Reshaping a minibinder against a Flavobacterium histidine kinase

The target is a histidine kinase from Flavobacterium, or possibly just one domain of it. The site is a mostly helical surface where aromatic and other greasy side chains sit among polar ones.

The target's sequence: MSNLSQYDAAFSRFYNCMRIKTLPLYSFDFHHEYTKVLQNTFIDTARIKDLATRNKWKDTNWDLQSILRDDVVIVTDANLKIVFASHNLVKMNGYVEEEVLGQSPKMFQGEVTNKITSSKIKKAIEAQEPFENVVMNYKKNGEVYACLIKGYPLFNSKGELSHYIAFERAA

The starting binder, 84 residues long: SDPIEKVVEVQDQMDEELKAAAKEGDVDLMQEIKEEFMEILEEIVEDAPQSPNFELIQEFVEVYREFEGELLEEIREALEEEND

Structure prediction before any mutation:
Amino acid sequence: MSNLSQYDAAFSRFYNCMRIKTLPLYSFDFHHEYTKVLQNTFIDTARIKDLATRNKWKDTNWDLQSILRDDVVIVTDANLKIVFASHNLVKMNGYVEEEVLGQSPKMFQGEVTNKITSSKIKKAIEAQEPFENVVMNYKKNGEVYACLIKGYPLFNSKGELSHYIAFERAA
Amino acid sequence: SDPIEKVVEVQDQMDEELKAAAKEGDVDLMQEIKEEFMEILEEIVEDAPQSPNFELIQEFVEVYREFEGELLEEIREALEEEND
């Protein structure tokens, strides 16, 4: 076998190796990203179910895996302090859960937030009633976005207000 | 103590080992890694039948197994196409 044949063989192996490394790494990057989304969906589902069980919430037959595909889930206590936010919060508004725990959802509002809309939500919360509104919110980086919020009061087995849950998406 | 957290930890370790094997183009090693870690994941499921989230954990591990199988098949097909 001549030296030219060995060179051609090495050249082919180099290109094959280069393509294989590029293709698996690219596919693996998509795989890894989707794996994290899958993990976070199952973790968030389990955490919401644990909250529901510990607080004995009524009427909690949500399809949480379907909801979490498209929506952020935020739970507050009866005093409107955030006690849970799903992992997909960061994609919607730039905050991670640790940054919002213990705070009011009002932290997302600002000057462009419509006061009539905020008043309607406040009245629904005071009446312990569901609501659905588009609210102009601020991301962590200050960008304004329209947020569709569906909020629901959660009652325990004694009929007492326990928590509020909101399903949210960028509109 | 939480079986879902254990599953996530094992999957993350598996992903790191798969990534290293993929960088070397070693598909046979990737298959061995998958088989070893899937056995560990199945043991976690078998040890958690009393968990309030048992059905969710079962579904999670099964969906993950299918997803990893698709990845490995795509890599094998890519290797075969390059040899043509």

Nothing here is measured; every structure and every effect is a prediction.

The binder meets the target mainly through its first and third helices. Helix 1 reaches the target's F28, K36, Q39 and I43, while helix 3 runs from the target's A46 and F42 past H31 to P24. Each step makes one or more swaps in the binder and is compared with the reference, the best design so far.

What verdict would you give D12K/K19A/F60V? Very unfavourable: predicted binding falls sharply, and the binder has no reliable placement. Its D12 had a salt bridge to the target's K36 and a hydrogen bond to Q39, K19 lay against F28, and F60 covered L38, Q39 and F42. Putting a positive charge near a lysine and trimming two side chains could each hurt, but their effects can't be separated.

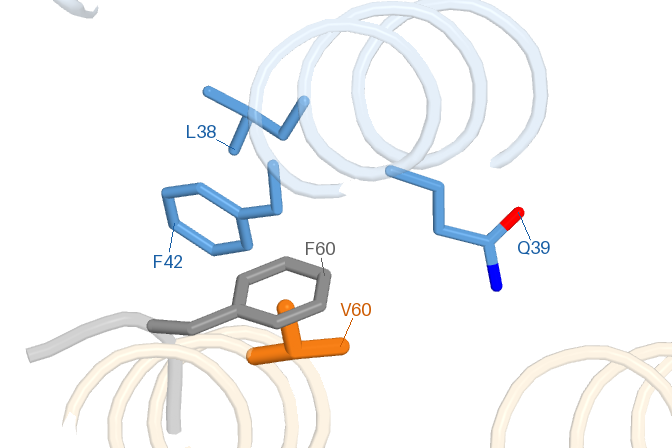
F60V beside the target's L38, Q39 and F42, with the old side chain in gray, the new one in orange and target residues in blue. In every panel, a dashed line is a polar contact in that particular model; some don't hold up in repeat predictions, and the text doesn't count them.

Is L71G a gain-of-affinity swap? No, it greatly reduces predicted affinity, and the model can't settle on a complex. The binder's L71, in helix 3, rested against the target's S27 and H31. Glycine offers nothing to fill that space and may also loosen the helix.

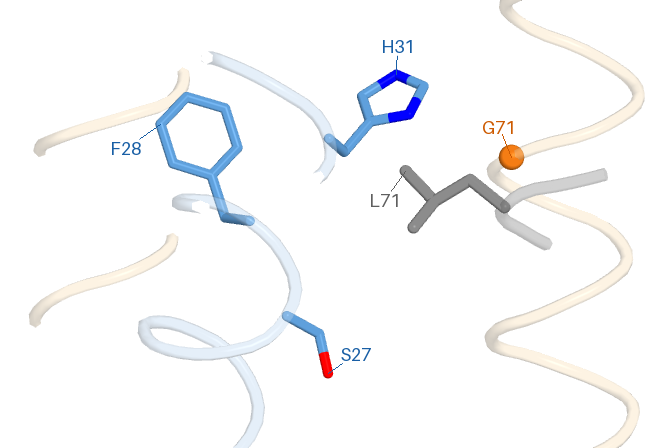
L71G with the target's S27, F28 and H31.

Does I4L compromise binding relative to the reference? No, it's a predicted improvement and becomes the new reference. In helix 1, the isoleucine only grazed the target's F42, I43 and A46, whereas leucine settles against I43. Branching farther from the backbone may fit this greasy spot better, though the whole binder also shifts, so the gain need not be local.

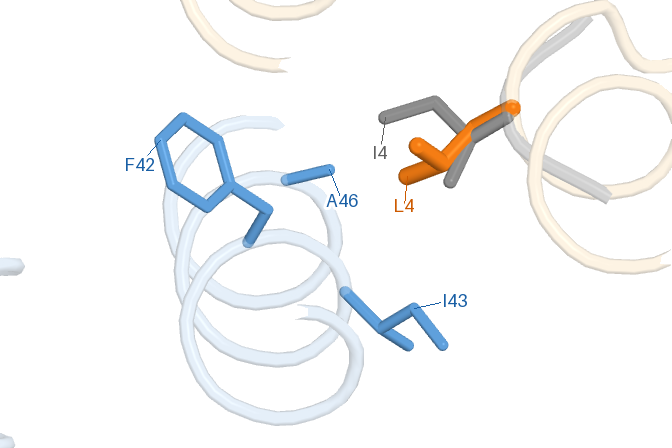
I4L near the target's F42, I43 and A46, with the old binder laid onto the new pose.

How would you judge L71F? Favourable: modelled binding goes up, and the swap is kept. After the previous shift, the binder's L71 touched the target's F11, F14 and H31. Phenylalanine lies against F28 and H31, the binder moves again, and its N53 gains a hydrogen bond to the target's D50. A broad ring plausibly suits these aromatic neighbours, which fits the poor showing of glycine.

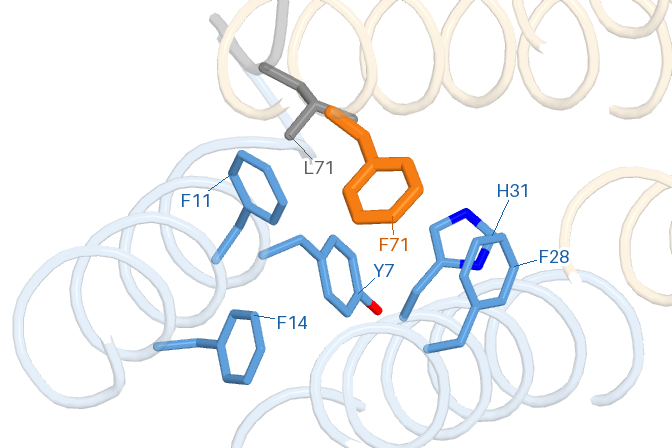
L71F among the target's Y7, F11, F14, F28 and H31.

Does K19P/F67H/E74P gain affinity? No, computed affinity drops steeply, leaving no trustworthy pose. The binder's K19 had leaned on the target's F28, F67 on F11, H31 and Y34, and E74 on F11 and Y15. Prolines are liable to disrupt both contact helices, and histidine makes a greasy position more polar. Any of these could be responsible.

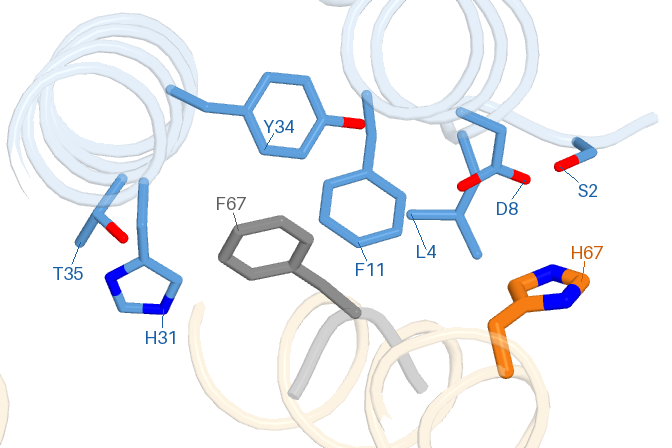
F67H laid onto the earlier pose, near target residues including F11, H31 and Y34.

Does N53L weaken binding? Yes, severely in the prediction, which no longer places the binder with any certainty. N53 sits in a binder loop, where it touched the target's A46 and hydrogen-bonded to D50. Leucine can't make that bond. Asparagine also tolerates backbone shapes that leucine disfavours, so the trouble may lie in the loop itself.

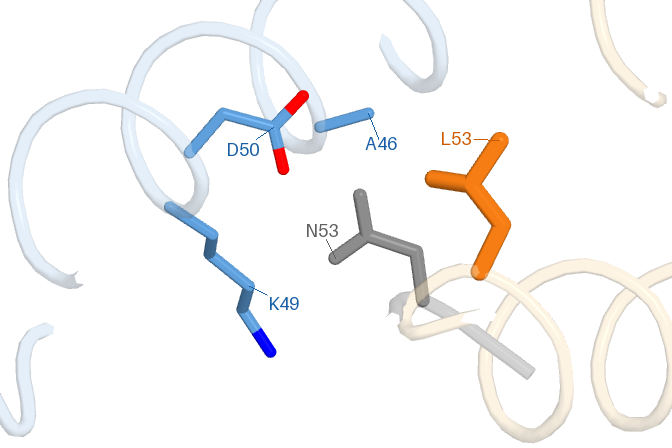
N53L laid onto the earlier pose, beside the target's A46, K49 and D50.

What's your verdict on K19E? Neutral: predicted binding is about flat, so the lysine stays. Glutamate lies against the target's F28 just as lysine did, suggesting that this contact uses the side chain's carbon stem more than its charge. The bond from the binder's N53 to the target's D50 disappears without evident cost, so that bond alone is unlikely to explain N53L.

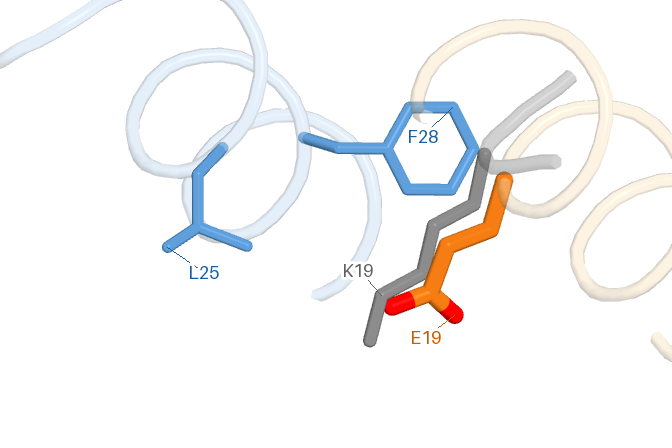
K19E beside the target's L25 and F28.

Is F67L a gain-of-affinity swap? No, expected affinity is essentially unchanged, and the reference stands. The binder's ring touched the target's F11, H31 and Y34, while leucine keeps Y34 and turns to L4 and Y7. Elsewhere the binder's Q11 and Y64 pick up the target's Q39 and T35, respectively, and the N53 hydrogen bond goes. It looks like an even trade between hydrophobic contacts.

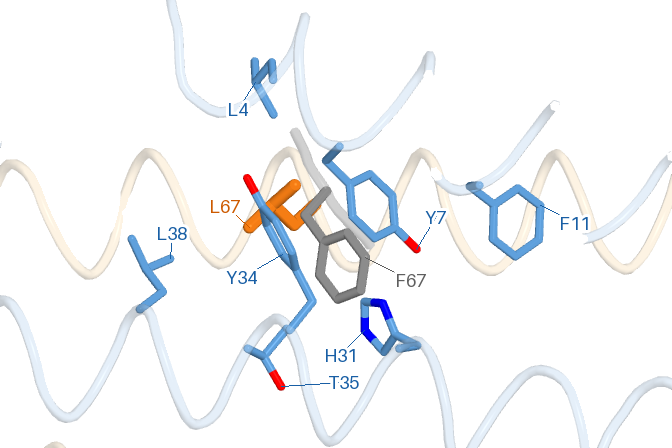
F67L among target residues including L4, Y7, F11, H31 and Y34.

Does K23Q/F60L/F67L compromise binding? No, the model rates it an improvement, and all three swaps go forward. In helix 1, Q23 rests on the target's L25, which lysine only brushed. In helix 3, L60 keeps the target's L38 and F42 but lets go of Q39, and L67 again meets L4, Y7 and Y34. The binder's K19 gains a salt bridge to the target's D29, while N53 loses both A46 and D50. Since F67L alone was neutral, the gain probably involves one or both of the other swaps, perhaps in concert with it.

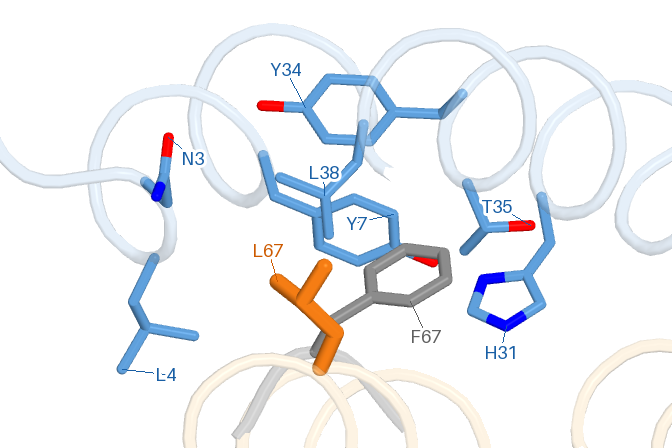
F67L, one of this step's swaps, among target residues including L4, Y7, Y34 and L38.

How would you call F71S? Strongly unfavourable: computed binding collapses, with no dependable pose. By now the binder's F71 was nestled among the target's F11, S27, F28 and H31. A small, polar serine would leave that space largely empty. With glycine also failing and phenylalanine beating leucine, this position appears to need hydrophobic bulk.

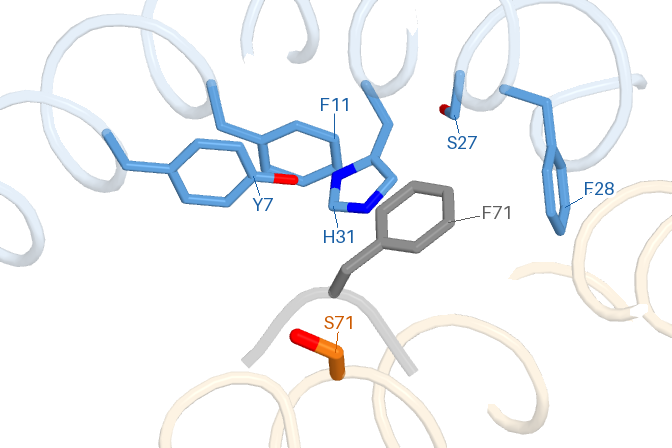
F71S laid onto the earlier pose, among the target's Y7, F11, S27, F28 and H31.

Does L79R raise affinity? No, it lowers predicted affinity. Near the end of helix 3, leucine sat against the target's P24, which arginine scarcely reaches. The binder's D15 gains contacts with the target's F28 and H32, but the K19 salt bridge is lost, as are the contacts of the binder's A22 with F28 and L60 with L38. Proline's nonpolar ring probably prefers a greasy partner.

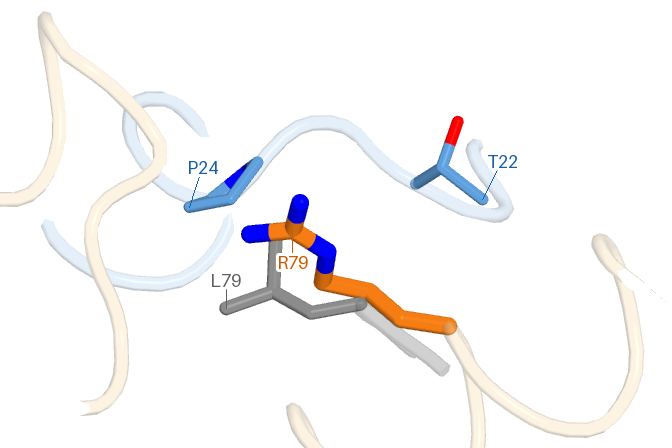
L79R beside the target's T22 and P24.

Does E66N/E68R/E74L set binding back? Yes, by a wide predicted margin. In helix 3, E66 skimmed the target's L4, E68 lay against H31 and hydrogen-bonded to it, and E74 touched F11. None of the replacements holds a consistent contact. Reversing the charge beside H31 is a reasonable suspect, but this step doesn't isolate it.

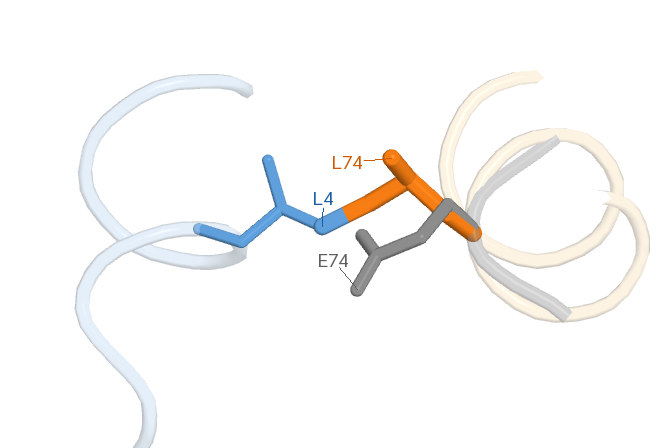
E74L with the target's L4, the old binder laid onto the new pose.

What verdict does A78M deserve? Neutral: modelled binding hardly moves, and the swap isn't kept. The binder's A78 had no lasting contact in the reference, and the longer methionine just grazes the target's S27. Extra bulk at this edge seems to find little to hold.

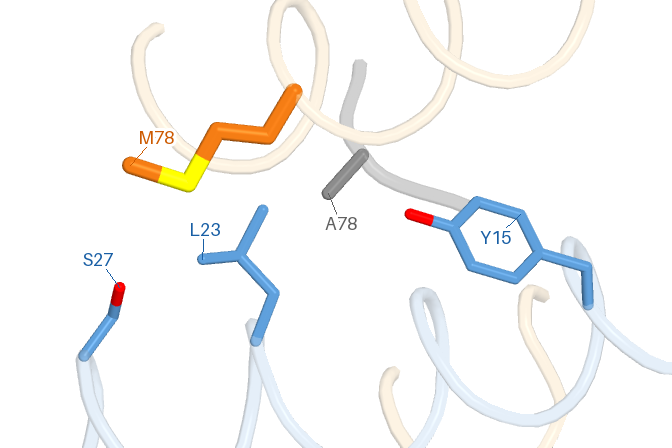
A78M near the target's Y15, L23 and S27.

Is E68D a gain-of-affinity swap? No, predicted affinity plunges and the binder's placement becomes uncertain. Its E68 both hydrogen-bonded to the target's H31 and rested against it. Aspartate keeps the charge but is one carbon shorter and less comfortable in a helix, so the right charge is apparently not enough without the reach or helical fit.

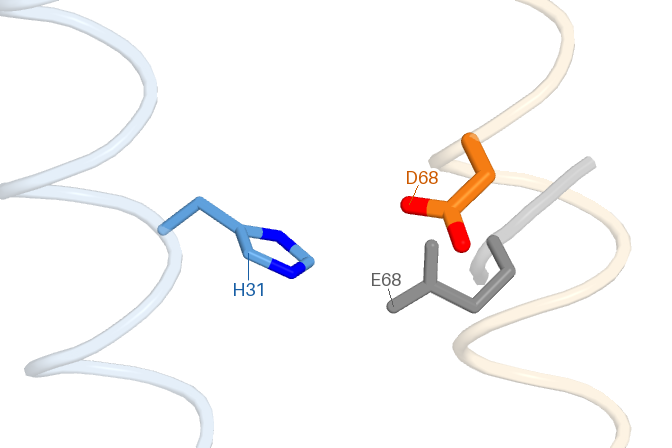
E68D beside the target's H31.

Does Y64E compromise binding? Yes, heavily, according to the model. The binder's tyrosine, in helix 3, lay against the target's T35, while glutamate finds no stable partner. The binder's Q11 and D15 gain contacts with the target's Q39 and H32, but D12 loses its bond to Q39, K19 its salt bridge and L60 its hold on L38. The ring may help seat both helices.

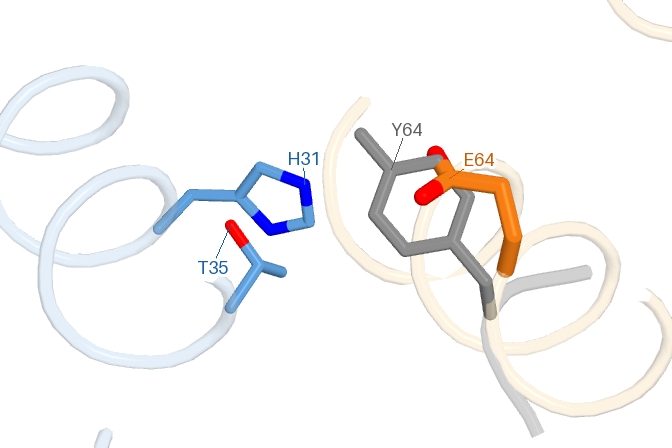
Y64E near the target's H31 and T35.

And your verdict on V8R? Very unfavourable: expected binding goes far down. In helix 1, valine fitted against the target's Q39 and I43. Arginine keeps Q39 and adds a hydrogen bond to N40, but gives up I43, and the binder's D12 loses its links to both K36 and Q39. A long, positive side chain seems to disturb more here than its new bond repays.

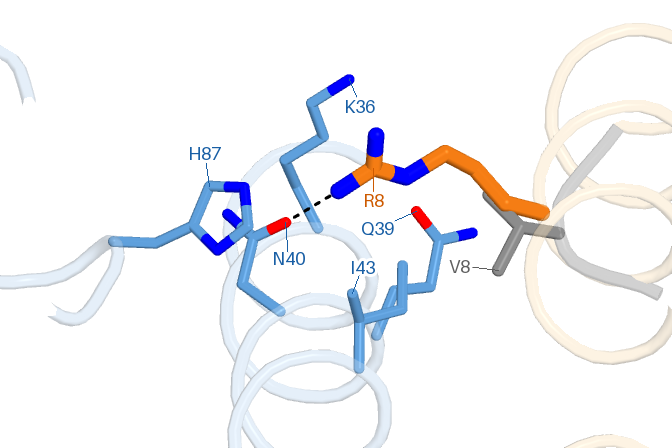
V8R among target residues including K36, Q39, N40 and I43.

Does E66D improve affinity? No, computed affinity is about the same, so the glutamate stays. Either acid at this binder position only brushes the target's L4. The same shortening that was so costly at position 68 is tolerated here, presumably because little depends on the contact.

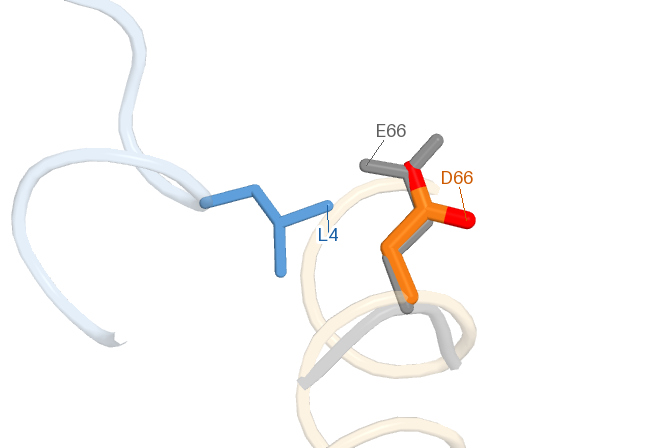
E66D beside the target's L4.

Does L56I/Y64H/L67V compromise binding? Yes, predicted binding is weaker. The binder's I56 keeps the target's F42 and A46 but drops T45, H64 trades T35 for contact and a hydrogen bond with Q39, and V67 keeps Y7 while losing L4 and Y34. The binder's D12 also loses its bond to the target's Q39, and L60 leaves L38. Thinner packing along helix 3 is a likely cause, though no single swap can be blamed.

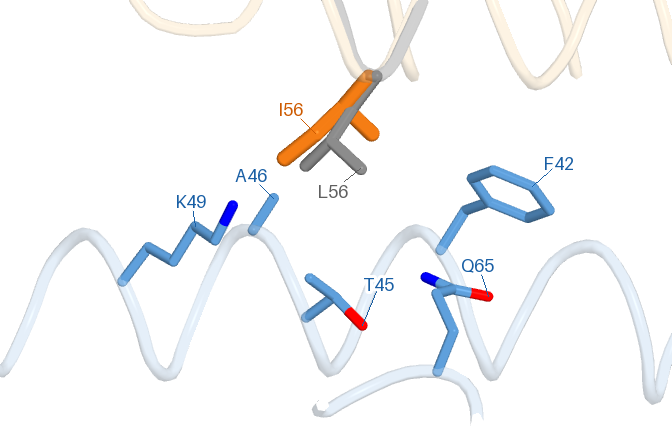
L56I among target residues including F42, T45 and A46.

The best design overall is therefore I4L/K23Q/F60L/F67L/L71F, predicted to bind far better than the start, with a confidently modelled interface.

Its sequence: SDPLEKVVEVQDQMDEELKAAAQEGDVDLMQEIKEEFMEILEEIVEDAPQSPNFELIQELVEVYRELEGEFLEEIREALEEEND

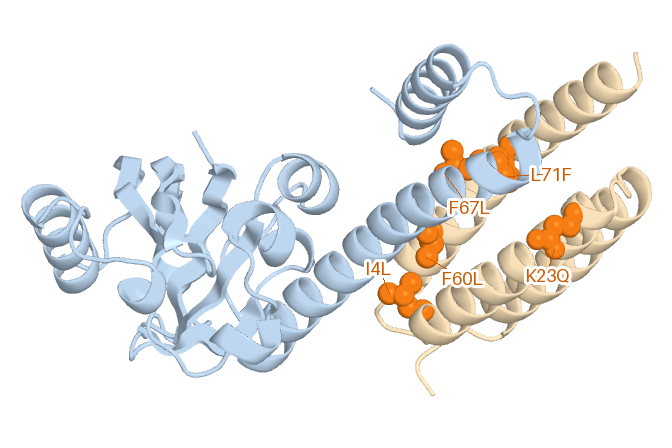
The final complex, with the target in pale blue, the binder in pale orange and the side chains that differ from the start as orange spheres.

So what does this target want? The predictions favor a hydrophobic stripe along the binder's helix 3, with a large ring at 71 among the target's F11, F28 and H31, tyrosine at 64 over T35, and leucine at 79 against P24. Leucines at 56, 60 and 67 cover the target's surface from A46 and F42 to Y34 and Y7, although 56 and 60 were never changed alone and phenylalanine serves about as well at 67.

On helix 1, the predictions favor leucine at 4 and a compact, greasy side chain at 8, by the target's I43. Among polar contacts, the clearest preference is for a full-length glutamate at binder position 68, facing the target's H31. The binder's D12 and K19 pair with the target's K36 and D29, though neither salt bridge was tested in isolation.

The predictions argue against small side chains at binder position 71, glutamate at 64, aspartate at 68, arginine at 8 or 79, and leucine at loop position 53. Helix prolines are suspect too, though they appear only in combination. Positions 66 and 78 look more forgiving, with nothing gained from the swaps tried alone there.